The target was a 4Fe-4S Wbl-type domain-containing protein from Acrocarpospora.

Target sequence: MTLLQLPRTIAPPNTLSDLNELRLTVMAYGTCRGTTNPDAWFPDEPDWEDDSQEATEARGTHKQTARMLCGGCPVRAECLEAALAEEQLLPRSAIHGIRGARSAWERLKLRRSRQRSATRQTRKAA

Starting minibinder sequence: SEIEILLSTAEYKYAMAPPDSRKELEHIAFILEHTILRMEEALGEDSPTGRALRKIREFLKANKSTMPPSELYEVIREVIRELRRILREAQ

The predicted pose of the binder on its target:
């Protein structure tokens, strides 16, 4: 892999209106909308608690698949932030599929990290 | 509200989903089950509306994994339409 793209970041949406703007951007410019193989975005995920060698290898494969499917998408940052905002309200079992060049496992880890940071900020403000 | 965000998530995913995308459609149905559960809690589990919502949720739970994608696609559309109607009436 010799093509290097600089990461682009988008602030997490704070309101439903902000989330809907991200969604409209993804609908307008997302490259996945033309796919003839939509199930490629939904690899089978190991149980989240599974720490076997097989589960570790699968997560590595899904990470690579996410970069391959979404790496050229001009709105992958918006897609990722929309997914994270949606998934905050869902159980872990509903974190599914590849979104925004990230596997479901990667997004679960991002959610956990953001939740820990939010908890620390709440305690500091108290 | 959280219910509005959850229902809009199902609507967004439905708008993006191809009718034959079995894995995505089943996932949308699962999101709707969660949304419906939150609506039951908010509107009263023993109310006539709460009981109707429970029936919808139990139907999705029992059938989403075995229903052909084309049927599930139509069922999802009808469930979303019904949930929007219920939310409009509840304000």
């Amino acid at each position: 892999m010799t093509l290097l793209q600089l990461p682009r970041t988008i602030a997490p949406p704070n309101t439903l209106s902000d989330l809907n703007e991200l969604r409209l951007t993804v609908m307008a410019y997302g490259t996945c909308r033309g796919t003839t193989n939509p199930d490629a975005w939904f690899p089978d995920e190991p149980d989240w608690e599974d720490d076997s060698q097989e589960a570790t290898e699968a997560r590595g494969t899904h990470k690579q698949t996410a970069r391959m499917l979404c790496g050229g998408c001009p709105v992958r940052a918006e897609c990722l932030e929309a997914a994270l905002a949606e998934e905050q309200l869902l159980p872990r079992s509903a974190i599914h599929g590849i979104r925004g060049a990230r596997s479901a496992w990667e997004r679960l880890k991002l959610r956990r990290s953001r939740q820990r940071s939010a908890t620390r900020q709440t305690r500091k403000a108290a | 509200s959280e219910i509005e965000i959850l229902l809009s998530t199902a609507e967004y995913k439905y708008a993006m989903a191809p009718p034959d995308s079995r894995k995505e459609l089943e996932h949308i149905a699962f999101i709707l089950e969660h949304t419906i559960l939150r609506m039951e809690e908010a509107l009263g589990e023993d109310s006539p509306t709460g009981r109707a919502l429970r029936k919808i949720r139990e139907f999705l739970k029992a059938n989403k994994s075995t229903m052909p994608p084309s049927e599930l696609y139509e069922v999802i559309r009808e469930v979303i339409r019904e949930l929007r109607r219920i939310l409009r009436e509840a304000q």

All structures and binding outcomes here were predicted by computation, and none came from an assay.

## Round 1: Tyr12

Swapping the binder's tyrosine 12 to tryptophan left predicted binding unchanged. The tyrosine, in helix 1, lay against target Arg23 and Met27. The larger ring kept both contacts and also reached target Leu24, to no evident benefit, so the starting design remained the baseline.

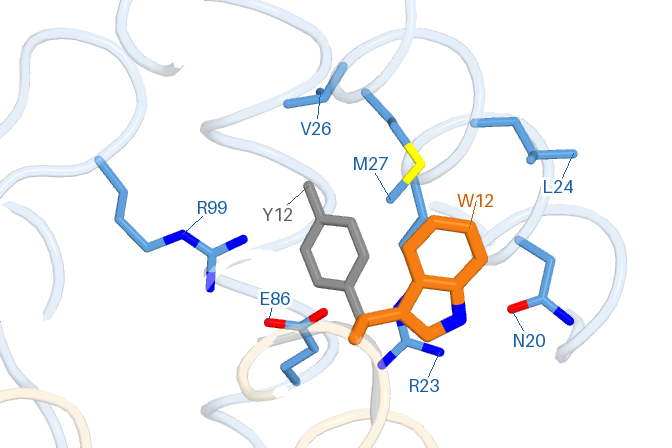
Tyrosine 12 (gray) to tryptophan (orange), with target residues including Arg23, Leu24 and Met27 in blue. The close-ups each come from a single predicted structure, whose polar contacts are dashed; only those that persist from model to model count as bonds in the text.

## Round 2: Met16

Changing methionine 16 to tyrosine in helix 1 was predicted to impair binding. Both side chains rested on target Met27 and Arg33, but binder His34 lost its hydrogen bond to the backbone of target Leu89. A rigid ring may have fitted less easily than flexible methionine and shifted the binder.

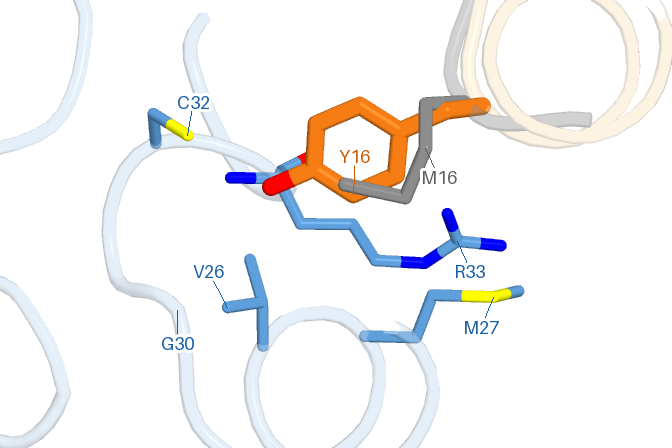
Methionine 16 to tyrosine, near target Met27 and Arg33.

## Round 3: Glu24

Predicted binding was reduced by swapping glutamate 24 to lysine in helix 2. Contact with target Phe42 persisted, while binder Met16 lost touch with target Arg33. The new positive charge may have been unfavorable, though the contacts showed no direct repulsion.

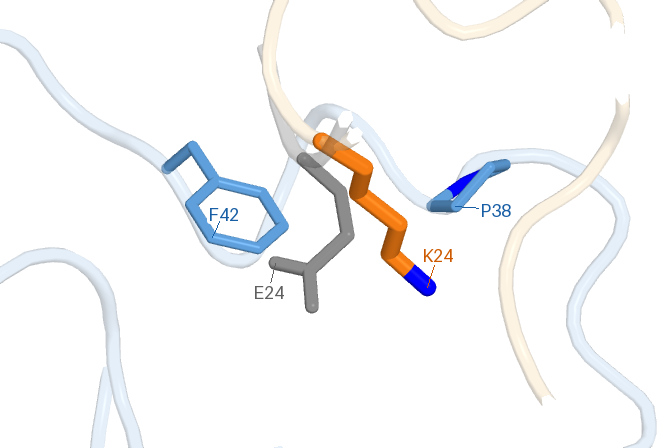
Glutamate 24 to lysine, with target Pro38 and Phe42.

## Round 4: Phe30

The swap of phenylalanine 30 to alanine in helix 2 was predicted to improve binding, and it entered the baseline. The ring had covered target loop residues Pro91, Ser93 and Ala94, whereas alanine made no lasting contact. The contacts alone did not explain the gain, but the bulky ring may have crowded the loop.

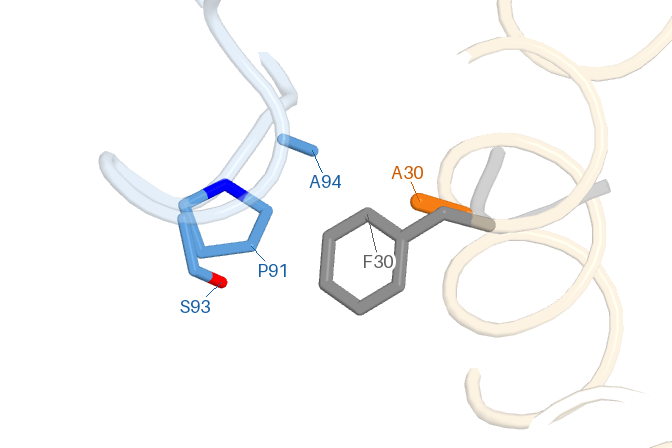
Phenylalanine 30 to alanine, beside target Pro91, Ser93 and Ala94.

## Round 5: Lys13

Changing lysine 13 to glutamine in helix 1 was predicted to boost binding. Lysine had held a positive charge close to target Arg99, while neutral glutamine formed a hydrogen bond with target Glu86. Trading repulsion for a polar partner probably accounted for the gain, and Gln13 joined Ala30 in the baseline.

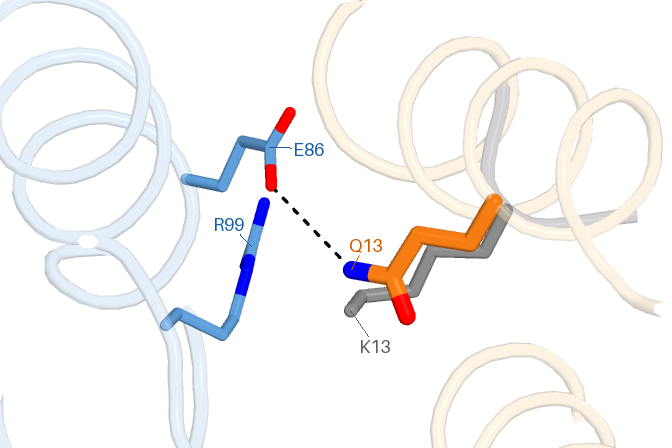
Lysine 13 to glutamine, with target Glu86 and Arg99.

## Round 6: Leu6

Shortening leucine 6 to alanine in helix 1 was predicted to be harmful. Leucine had nestled against target Leu89 and Leu90, but alanine only grazed Leu90. Binder Ile5 and Ile31 also lost their contacts with this pair, and binder His34 lost its hydrogen bond to Leu89. Leu6 therefore seemed to hold a hydrophobic cluster together, and it was retained.

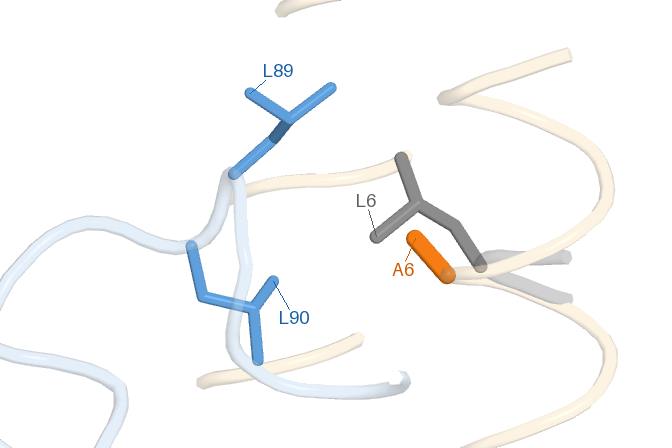
Leucine 6 to alanine, next to target Leu89 and Leu90.

## Round 7: Tyr12

Swapping tyrosine 12 to arginine greatly reduced predicted binding. Arginine formed a salt bridge with target Glu86, but gave up target Met27 and brought its charge near target Arg23 and Arg99. Binder Glu4 also parted from target Leu16. Repulsion and the loss of an aromatic face, which tryptophan had preserved, likely outweighed the salt bridge.

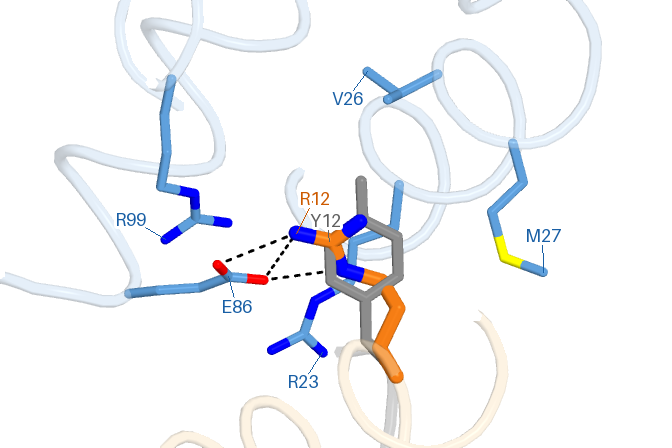
Tyrosine 12 to arginine, among target Arg23, Met27, Glu86 and Arg99.

## Round 8: Glu24

Trimming glutamate 24 to alanine was predicted to be harmless, and the baseline stood. Alanine still touched target Phe42. The acid thus appeared dispensable, suggesting that the earlier setback came from adding lysine rather than removing glutamate.

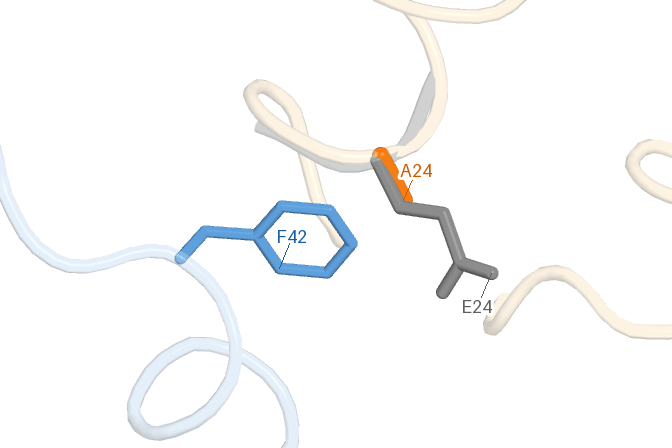
Glutamate 24 to alanine, beside target Phe42.

## Round 9: Arg38

The design that changed arginine 38 to tyrosine in helix 2 was inferior to the baseline by the computed score. Either residue only brushed target Leu89, so the ring added no real packing. Binder Ile31 meanwhile lost contact with target Leu90, which may explain the decline.

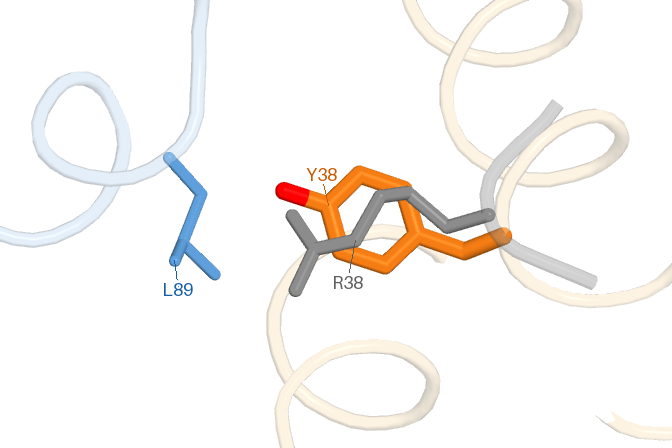
Arginine 38 to tyrosine, near target Leu89.

## Round 10: Ser70

Predicted binding was unchanged on swapping serine 70 to arginine, and the swap was not kept. Neither side chain made a persistent contact from this site in helix 4, which apparently lay outside the interface.

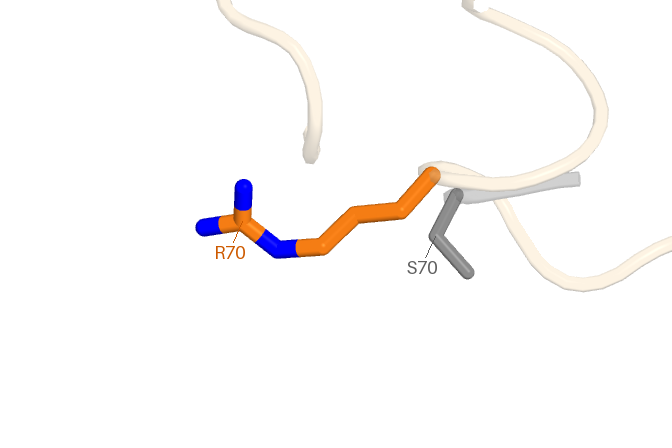
Serine 70 to arginine, with no target residue near enough to draw.

## Round 11: Ser8

Enlarging serine 8 to tryptophan in helix 1 was predicted to diminish binding sharply. Serine's hydrogen bond to target Arg23 gave way to ring contacts with target Leu16 and Asn20. Binder Ile5 moved onto Leu16 as binder Glu4 left it. The added surface apparently could not make up for a lost polar bond and a disturbed fit.

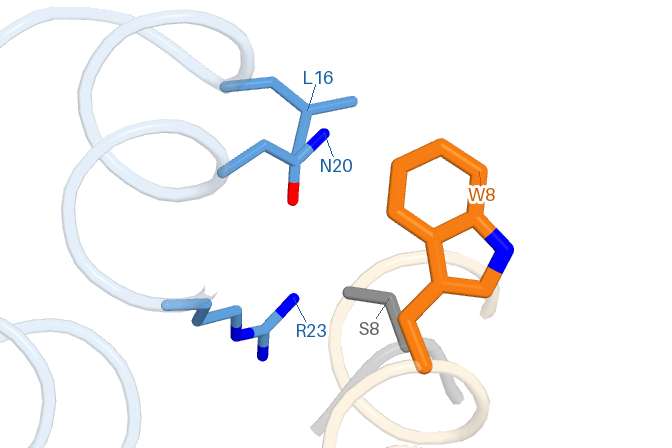
Serine 8 to tryptophan, with target Leu16, Asn20 and Arg23.

## Round 12: Ser8

Changing serine 8 to asparagine reduced predicted binding. Asparagine kept the hydrogen bond to target Arg23, but like tryptophan it pressed on target Leu16 while binder Glu4 lost that contact. Small size therefore seemed to matter as well as hydrogen bonding, and serine stayed.

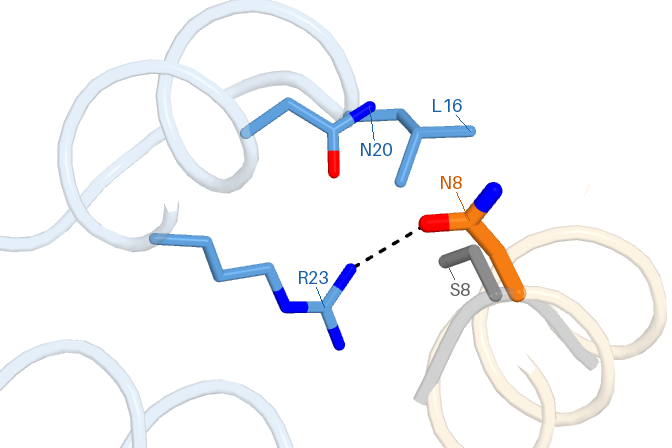
Serine 8 to asparagine, near target Leu16, Asn20 and Arg23.

## Round 13: His34

The swap of histidine 34 to valine in helix 2 was predicted to be harmless, though it was not adopted. Valine could not reproduce the hydrogen bond to the backbone of target Leu89, yet it kept the contacts with target Leu90 and Pro91. Nonpolar packing appeared sufficient here.

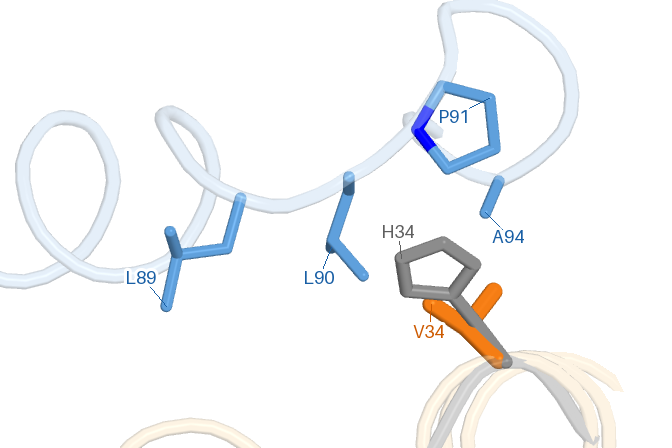
Histidine 34 to valine, alongside target Leu89, Leu90 and Pro91.

## Round 14: Glu24

Changing glutamate 24 to tyrosine left predicted binding about level with the baseline. The ring lay against target Phe42, and binder Ala30 gained a contact with target Ala94. Pairing two aromatic residues brought no apparent advantage, so glutamate remained.

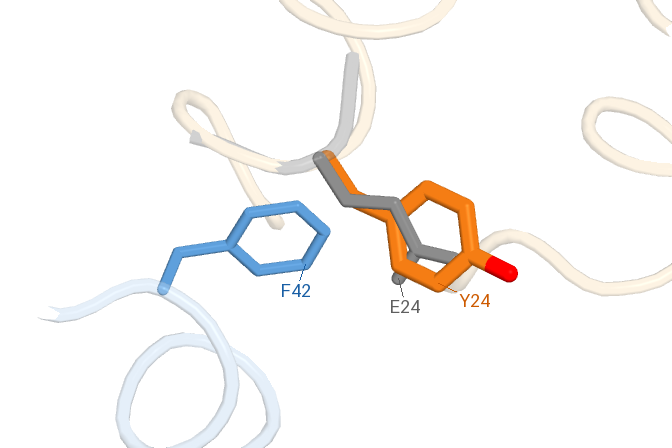
Glutamate 24 to tyrosine, next to target Phe42.

## Round 15: His27

Predicted binding improved on swapping histidine 27 to asparagine in helix 2, and this design became the baseline. Histidine had touched target Phe42 and hydrogen-bonded to the backbone of target Ala94, whereas asparagine leaned on target His96. Binder Tyr12 gained contact with target Glu86, as did binder Ala30 with target Ala94. The smaller side chain may have let both helices settle more snugly.

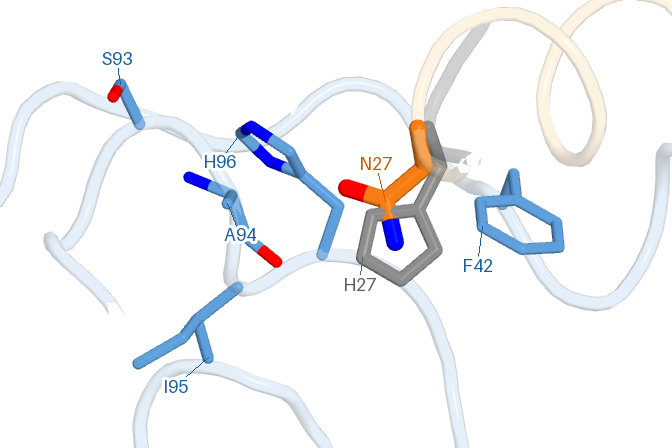
Histidine 27 to asparagine, among target Phe42, Ala94 and His96.

## Round 16: Glu24

Swapping glutamate 24 to methionine made no appreciable difference to predicted binding, and the baseline held. Methionine maintained the contact with target Phe42, while binder Tyr12 lost touch with target Glu86. Extra hydrophobic surface again seemed to offer little at this position.

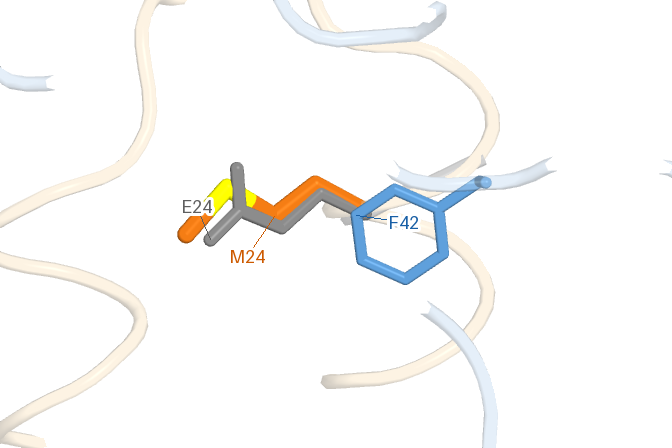
Glutamate 24 to methionine, with target Phe42.

## Round 17: Arg22

Changing arginine 22 to methionine in helix 2 was predicted to be harmless, and it was not carried forward. Both residues only skimmed target Asp39. Arginine had formed no salt bridge there, which probably explains why its charge was not missed.

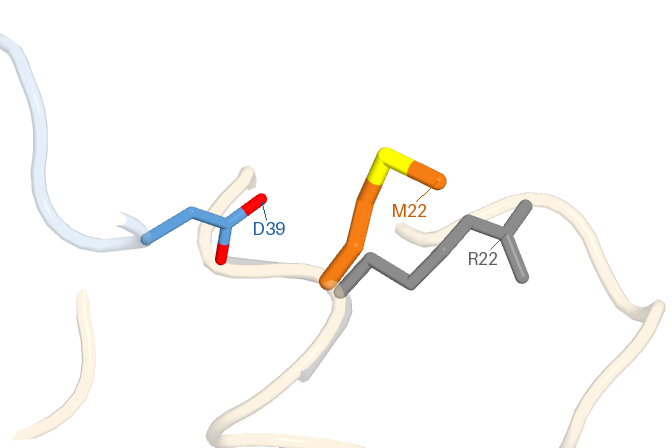
Arginine 22 to methionine, near target Asp39.

## Round 18: Ile31

The swap of isoleucine 31 to leucine in helix 2 was predicted to impair binding severely. Isoleucine had sat against target Leu90, which leucine scarcely reached. Binder Leu6 lost Leu90 too, and target Glu86 lost both its contact with binder Tyr12 and its hydrogen bond to binder Gln13. Since the two side chains are isomers, the fit likely depended on where the chain branched.

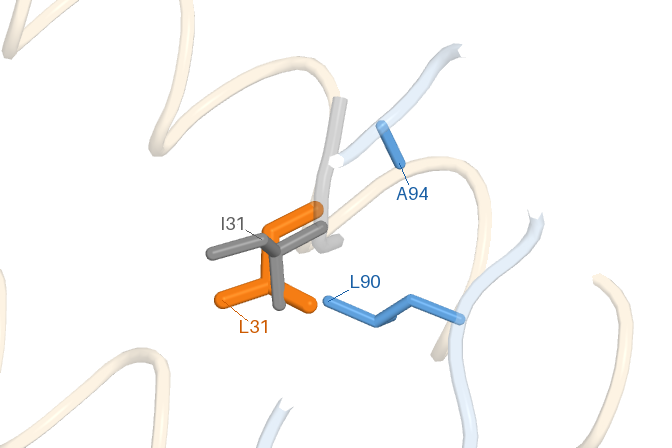
Isoleucine 31 to leucine, beside target Leu90 and Ala94.

## The final design

The best design carried three swaps: phenylalanine 30 to alanine, lysine 13 to glutamine and histidine 27 to asparagine. It was far superior to the start by the computed score, and its interface was predicted with confidence.

Final sequence: SEIEILLSTAEYQYAMAPPDSRKELENIAAILEHTILRMEEALGEDSPTGRALRKIREFLKANKSTMPPSELYEVIREVIRELRRILREAQ

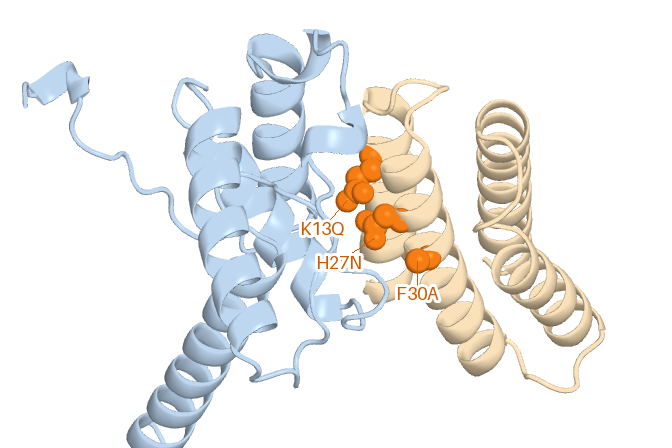
The final complex, with the target pale blue, the binder pale orange and side chains that differ from the start as orange spheres.

## What the target wants from a binder

The predictions favored an interface carried by binder helices 1 and 2. Target Leu89 and Leu90 called for closely fitting hydrophobic partners, namely leucine at binder position 6 and isoleucine at 31, with histidine or valine at 34. Around target Arg23 and Met27, the preferred binder residues were a small hydrogen-bonding serine at 8, an aromatic ring at 12 and flexible methionine at 16. Neutral glutamine at 13 suited target Glu86, and the smaller asparagine at 27 and alanine at 30 suited the target loop from Pro91 to His96.

Binder Lys23 formed a salt bridge with target Asp44, and binder Thr9 a hydrogen bond with target Arg23, but neither was varied. Binder position 24 accepted every residue tried except lysine, and positions 22 and 70 each tolerated their one swap.

The predictions argued against positive charge at binder positions 12 and 13 near target Arg99, larger residues at 8, phenylalanine at 30, tyrosine at 16 or 38, and shrinking or reshaping the hydrophobic side chains at 6 and 31.